The binder covered a patch formed by a short strand, a helix and neighbouring loops on an ADP-ribosyltransferase family protein from Gammaproteobacteria that carries the HYD1 signature. The binder was a nanobody, numbered here sequentially along its chain, as was the target. All structures and outcomes below were predicted by computer, and none was measured.

Target sequence: MRVRHYTNRKGSNGIEESRKIIARDNNRIYVESASKKPLSPVEAEGKYQLKPGKSKDYVEFDVSESKTELVENPRYHTDELTIKGDFELDDDCNLKVTRRR

Starting nanobody: QVQLQESGGGLVQAGGSLRLSCTYSGQTSSIFRLGWFRQAPGKERETVATIVEYNGRTQYADAVKGRFTISRDNAKDTVYLEMNSLKPEDTAVYYCASIRVDADGDESYNWGQGTQVTVSS

Computed backbone of the complex, before any changes:
Amino acid sequence: MRVRHYTNRKGSNGIEESRKIIARDNNRIYVESASKKPLSPVEAEGKYQLKPGKSKDYVEFDVSESKTELVENPRYHTDELTIKGDFELDDDCNLKVTRRR
Amino acid sequence: QVQLQESGGGLVQAGGSLRLSCTYSGQTSSIFRLGWFRQAPGKERETVATIVEYNGRTQYADAVKGRFTISRDNAKDTVYLEMNSLKPEDTAVYYCASIRVDADGDESYNWGQGTQVTVSS
Repeated sequence: MRVRHYTNRKGSNGIEESRKIIARDNNRIYVESASKKPLSPVEAEGKYQLKPGKSKDYVEFDVSESKTELVENPRYHTDELTIKGDFELDDDCNLKVTRRR
Repeated sequence: QVQLQESGGGLVQAGGSLRLSCTYSGQTSSIFRLGWFRQAPGKERETVATIVEYNGRTQYADAVKGRFTISRDNAKDTVYLEMNSLKPEDTAVYYCASIRVDADGDESYNWGQGTQVTVSS
């Protein structure tokens, strides 16, 4: 399945240069389906409770559905699509990095 | 966590050469960059040289370009700093560090304990 992760410039540069996505302290990478249009930075920050500037860029890549997990956010009563742990990007992942002004 | 240990510091005359070594262990798969940093008494710690783990791309402070070379040996989990044409102003404690950058762009550093380099005139 094709997914999207919102990040800042340090995150998008780190992913591109390392070919790895390093999980947050909770050992998860938060994604959405890339079948929908990308959210604006303001929309992504609101939807995913991100600090300002943490959604300027995004990365899109292919991942096996077996590596994804829906995790309930009990505070907001939403299901969030995640990858557990760090994710290594190989050439078959079709990584696309989008840097926005 | 990544643990780092520096070695190879010492006293050297101006114009001399020195090679620092840093071995690293632990959660090494999360390393984005390895680097050498230095701190002289009463000054802030400054970047000397870095190397990107994935592709080996290097960066240098202007003050050390052409004199210092960062390299690594992946088989030994070791990063090196070759220091040539040393000057008294290179005198500092030299630190090895690993830099982790997570998916949200949050950076974290793991530091070695440092090794003293003293360049006499």

Each mutant was built on and compared with the template, meaning the best design up to that point. Replacements always refer to the binder.

## Mutant 1: S29T

S29T performed about as well as the template in silico and was not kept. Ser29 in CDR1 had hydrogen-bonded to the target's Lys20 through backbone, a contact that may depend little on the side chain. The mutant's pose was too uncertain to confirm this.

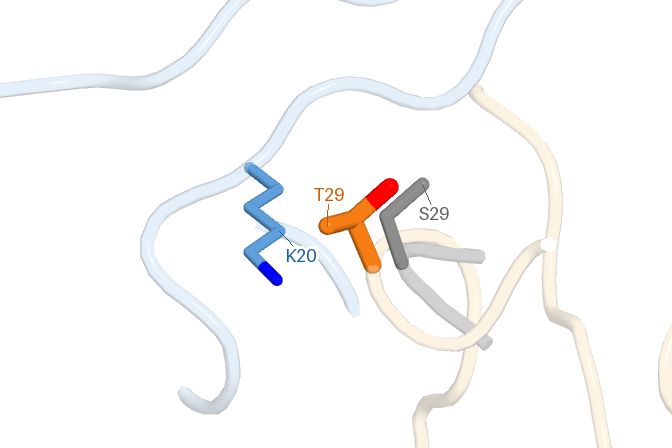
S29T beside target Lys20, with the old side chain in gray, the new one in orange and target residues in blue. The close-ups each come from a single predicted structure, whose polar contacts are dashed; the discussion ignores those that don't recur across predictions.

## Mutant 2: D106S

With D106S, the design underperformed in silico. Asp106 in CDR3 had formed a salt bridge with the target's Lys54. No reliable pose emerged, but neutral serine cannot make that charge pair, which may explain the decline.

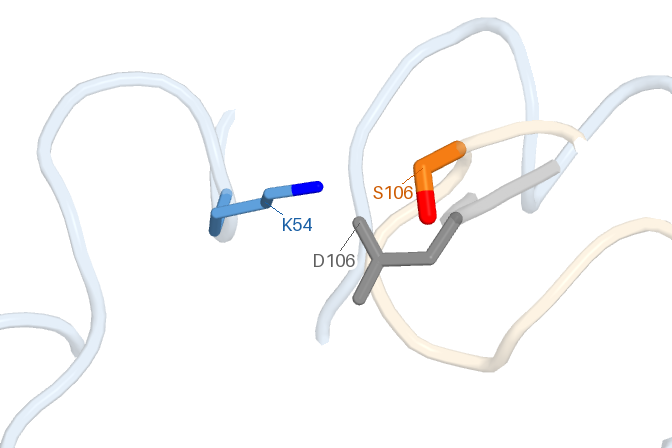
D106S near target Lys54, overlaid on the template's pose.

## Mutant 3: D104Q

D104Q underperformed the template in silico. Asp104 in CDR3 had lain against the target's Arg24 in a salt bridge, with backbone hydrogen bonds to Asn8 and Lys54. Glutamine is both longer and uncharged, and without a dependable pose the two effects could not be separated.

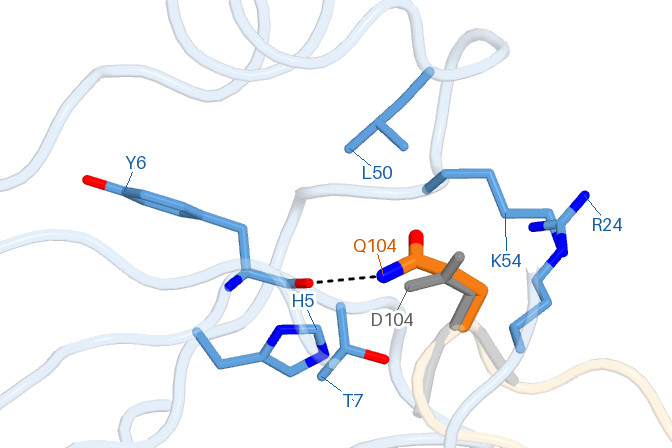
D104Q among target His5, Thr7, Arg24 and Lys54.

## Mutant 4: F32T, D102E, A103P

Together, F32T, D102E and A103P underperformed in silico. The binder's Phe32 had rested on target Gly14, and its Asp102 on target Ile22. Ala103 had sat against the target's His5, with backbone hydrogen bonds to His5, Thr7 and Ile22. Proline lacks an amide hydrogen and could disrupt that network, though the pose was uncertain and no replacement was isolated.

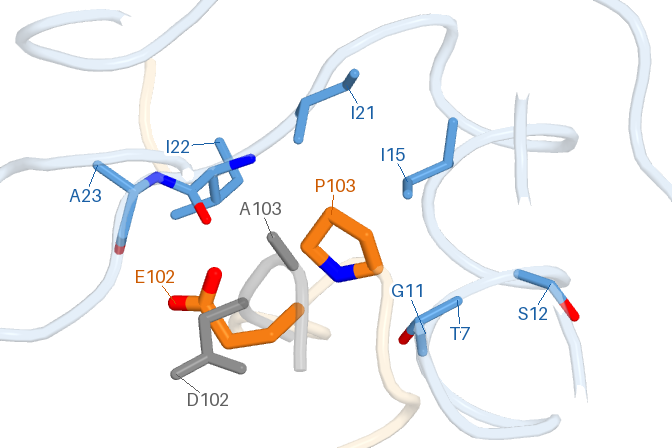
A103P and D102E near target Thr7, Ile21 and Ile22, overlaid on the template's pose.

## Mutant 5: I99L

I99L outperformed the template in silico and was carried forward. Neither isoleucine nor leucine at this CDR3 position kept a consistent contact with the target, so the interface offered no explanation. An effect on the loop's own shape was possible.

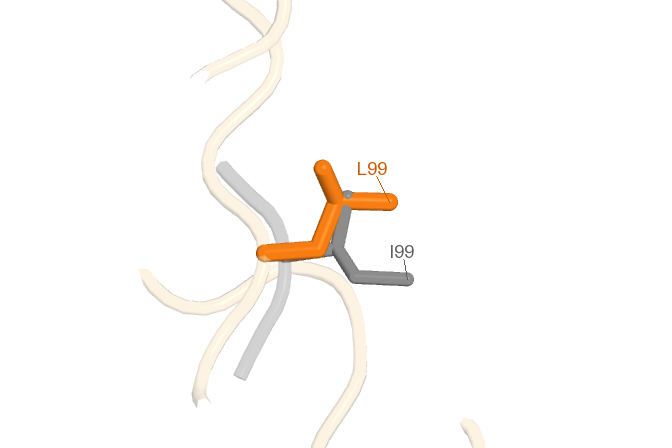
I99L, with no target residue close enough to draw.

## Mutant 6: F32Y

F32Y left performance in silico essentially unchanged, and Phe32 stayed. Its ring had lain against Gly14 and Ser18 on the target helix, whereas tyrosine leaned on the target's Glu17 and hydrogen-bonded to it. One set of contacts seemed to have been traded for another of similar worth.

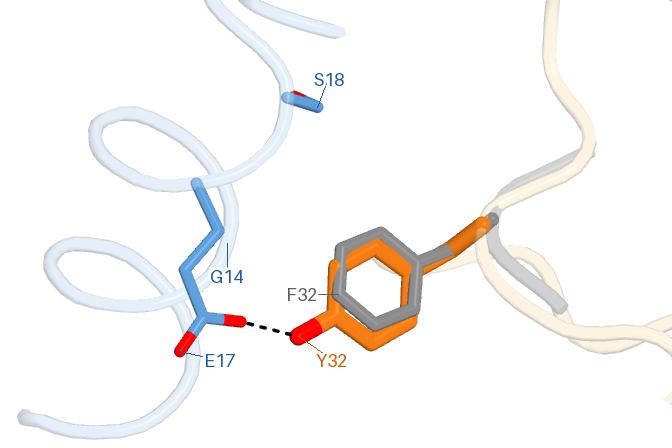
F32Y beside target Gly14, Glu17 and Ser18.

## Mutant 7: F32S, A103Y, D104G

The combination of F32S, A103Y and D104G severely underperformed in silico and could not be placed reliably. Serine removed the ring that had covered the target helix, and glycine removed the side chain that had bonded to target His5 and Arg24. Tyrosine added bulk where Ala103 had approached the target's strand closely. Any of these could have contributed.

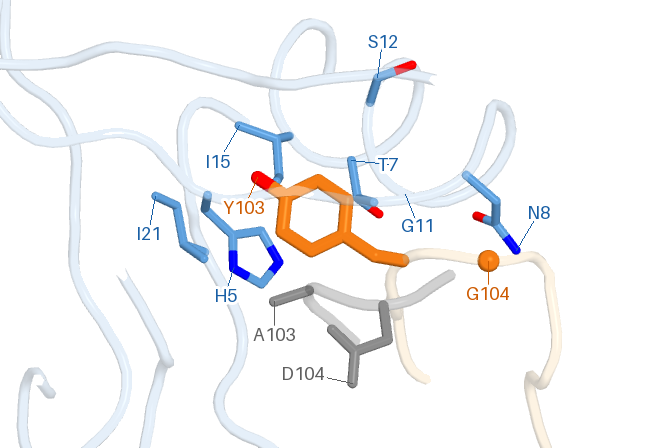
A103Y and D104G near target His5, Thr7 and Asn8, overlaid on the template's pose.

## Mutant 8: A103Y, D104G, G105D

A mutant carrying A103Y, D104G and G105D also underperformed by a wide margin in silico, with an uncertain pose. Gly105 had only grazed the target's Thr7, Asn8, Lys10 and Gly11, and aspartate may have crowded them. Phe32 was intact this time, so changes to CDR3 alone were enough for a large decline.

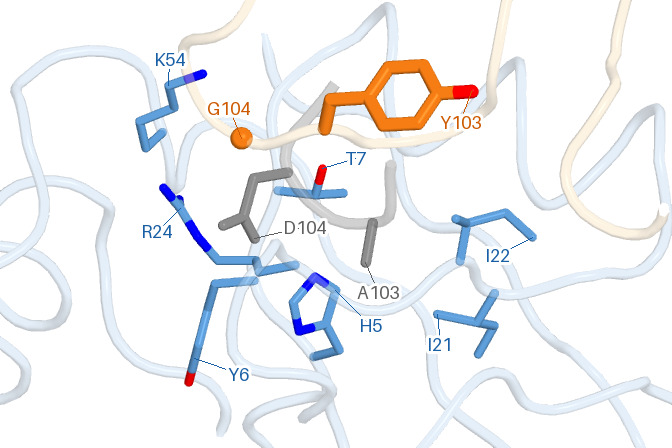
A103Y and D104G near target His5, Ile22 and Arg24, overlaid on the template's pose.

## Mutant 9: S30T, Y54R, D104N

S30T, Y54R and D104N jointly outperformed in silico and gave the next template. Thr30 in CDR1 met target Ile22 more lightly than serine had. In CDR2, Tyr54 had covered target Glu17 and Ser18, while Arg54 lay along Ser18 and Arg19 despite the like charge. The binder's Arg33 and Arg57 gained salt bridges to Glu17, and its Asp102 shifted from Ile22 to Arg24.

Asn104 still touched target Arg24 and kept the backbone bond to Asn8, but lost the salt bridge and the bonds to His5 and Lys54. Asp106 also lost its bridge to Lys54. No single replacement could be credited, but a charge at 104 was evidently dispensable here, hinting that glutamine had been too long.

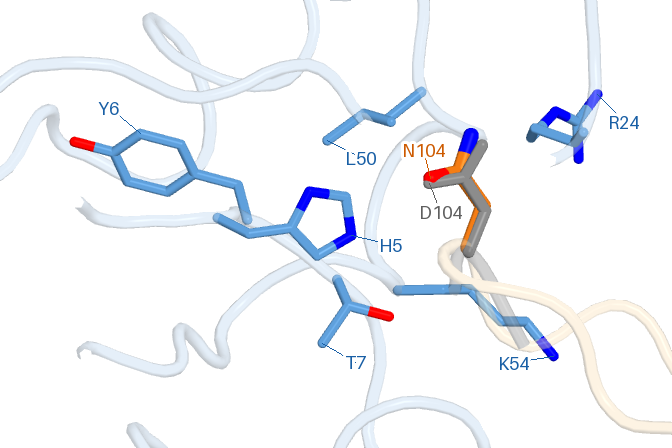
D104N among target His5, Thr7, Arg24 and Lys54.

## Mutant 10: T30S, A103Y, N104S

In silico, T30S with A103Y and N104S greatly underperformed the template. Thr30 had only brushed target Ile22 and Asp86, while Asn104 had rested against Arg24. The pose was unreliable, but tyrosine at 103, shared with mutants 7 and 8, was a plausible cause.

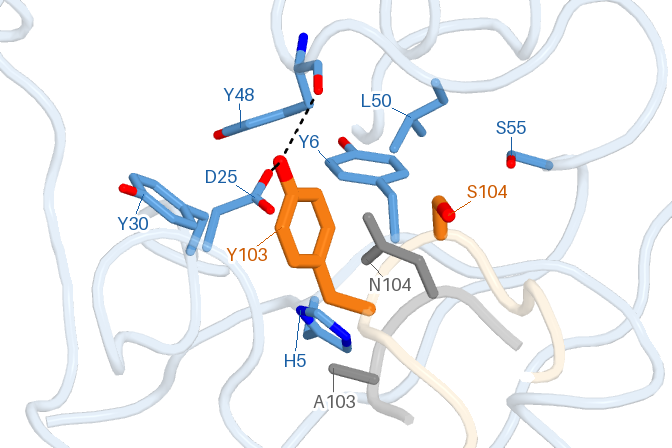
A103Y and N104S with target His5, Tyr6, Asp25 and Leu50.

## Mutant 11: A103T

A103T alone underperformed sharply in silico and yielded no trustworthy pose. Alanine had fitted against the target's His5 while its backbone bonded to His5, Thr7 and Ile22. Even a small branched side chain apparently could not be accommodated, consistent with the results for mutants carrying proline or tyrosine here.

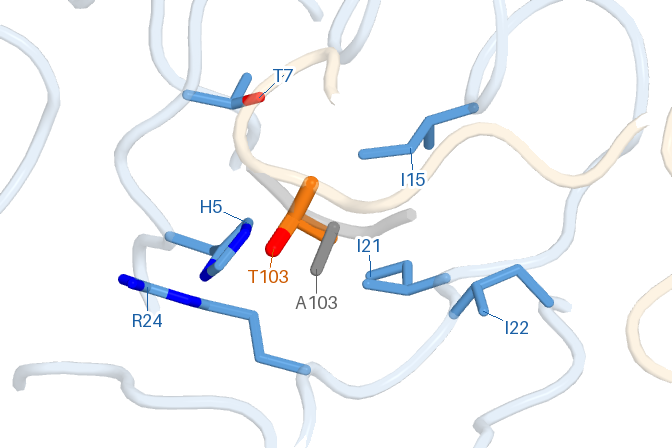
A103T among target His5, Thr7, Ile21 and Ile22.

## Mutant 12: F32Y, R100G, G105H

F32Y, R100G and G105H together underperformed heavily in silico, leaving the pose in doubt. Arg100 in CDR3 had lain against target Ile22 and hydrogen-bonded to the backbone of Ala23, and glycine offers no side chain for either role. Histidine added bulk where Gly105 had skimmed the target. F32Y had been neutral on an earlier template, so the other two were likelier causes.

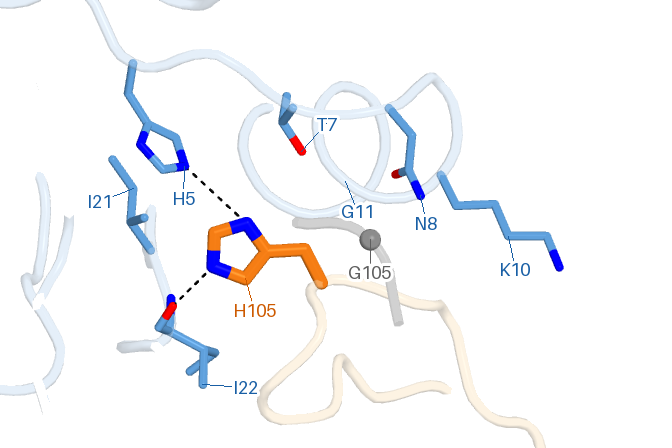
G105H near target Thr7, Asn8, Lys10 and Gly11.

## Mutant 13: R33K

The R33K mutant outperformed in silico and became the template. Arg33 in CDR1 had formed a salt bridge with the target's Glu17, whereas lysine made no persistent target contact. The contacts did not explain the gain, though the binder's Arg57 remained to pair with Glu17.

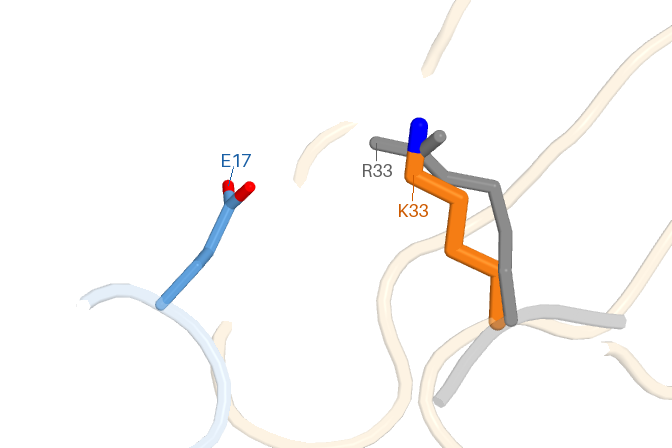
R33K near target Glu17.

## Mutant 14: E53V, N55T, V101L

Combining E53V, N55T and V101L produced a design that outperformed in silico, and all three were kept. In CDR2, Val53 gave up glutamate's faint contact with target Lys20, while Thr55 preserved asparagine's hydrogen bond to Glu17 and also nestled against it. In CDR3, Leu101 settled against target Lys10, which valine had only brushed. Closer packing may have helped, although the contributions were not separated.

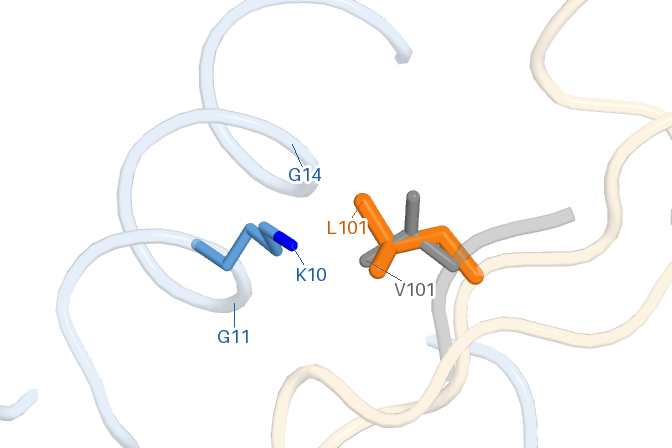
V101L beside target Lys10, Gly11 and Gly14.

## Mutant 15: T30E, R57Q, D102Y

T30E, R57Q and D102Y underperformed the template in silico by a large margin. Glu30 put a negative charge near the target's Asp86, and Gln57 reduced the salt bridge with Glu17 to a glancing contact. Tyr102 spread over target Ile22, Ala23 and Arg24 but gave up aspartate's salt bridge to Arg24. The binder's Thr55 also lost Glu17, and Arg100 lost its bond to Ala23. The added packing apparently could not make up for these polar losses.

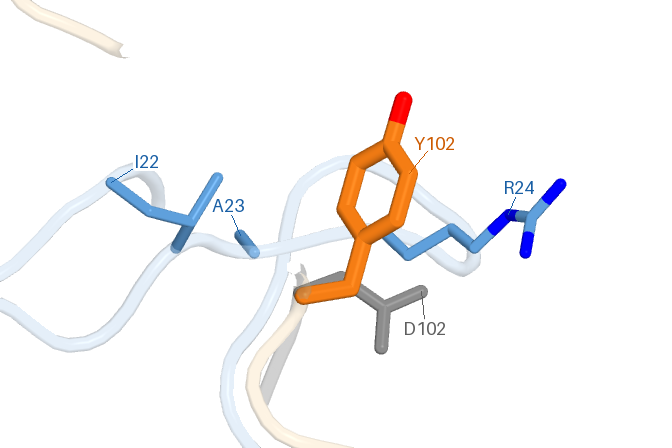
D102Y beside target Ile22, Ala23 and Arg24.

## Mutant 16: S29N, R57E, G105S

With S29N, R57E and G105S, the design strongly underperformed in silico and had no dependable pose. Glu57 replaced the positive partner of target Glu17 with a like charge, a plausible source of the decline. Changing Ser29 beside target Lys20, or adding a side chain at 105 beside Asn8 and Lys10, could also have mattered.

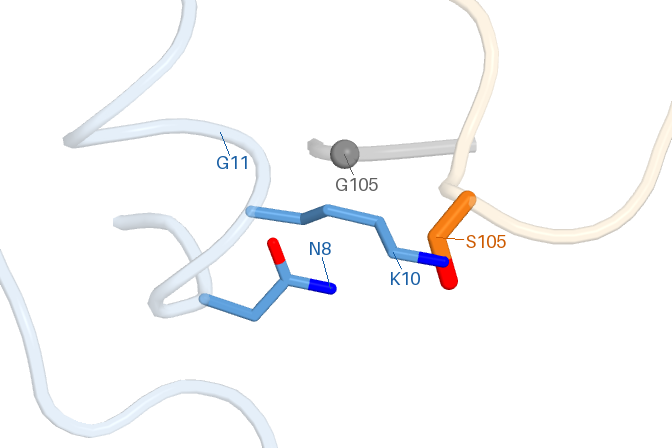
G105S near target Asn8, Lys10 and Gly11, overlaid on the template's pose.

## What the predictions favored

Mutant 14 was the best design overall. It far outperformed the start in silico, with a confidently predicted interface, and carried S30T, R33K, E53V, Y54R, N55T, I99L, V101L and D104N.

Final nanobody: QVQLQESGGGLVQAGGSLRLSCTYSGQTSTIFKLGWFRQAPGKERETVATIVVRTGRTQYADAVKGRFTISRDNAKDTVYLEMNSLKPEDTAVYYCASLRLDANGDESYNWGQGTQVTVSS

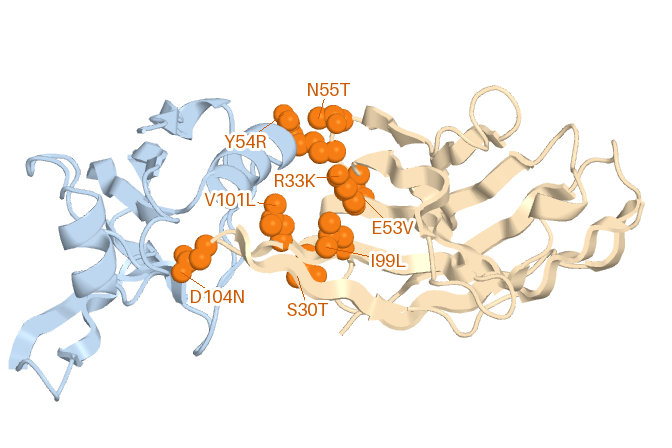
The final complex, with the target in pale blue, the binder in pale orange and side chains that differ from the start as orange spheres.

The predictions favored a CDR3 held close to the target's strand, with alanine at 103 and its backbone bonded to His5, Thr7 and Ile22. Around it they favored Arg100 against target Ile22 and Ala23, leucine at 101 against Lys10, a short asparagine or aspartate at 104, and glycine at 105. Acidic side chains met the target's basic ones: Asp102 and Asp106 paired with Arg24, Asp106 also with Lys51, and Glu107 with Lys10.

Along the target helix, the favored pattern was an aromatic ring at binder position 32, with Arg54, Thr55 and Arg57 gathered around target Glu17. Leu99 and Lys33 were preferred without any consistent target contact.

The clearest thing to avoid was a residue larger than alanine at 103, followed by glutamine at 104 and serine at 106. On evidence from combined replacements only, the predictions also disfavored a side chain at 105, removal of Arg100, loss of charge at 57 or 102, and an acid facing target Glu17 or Asp86.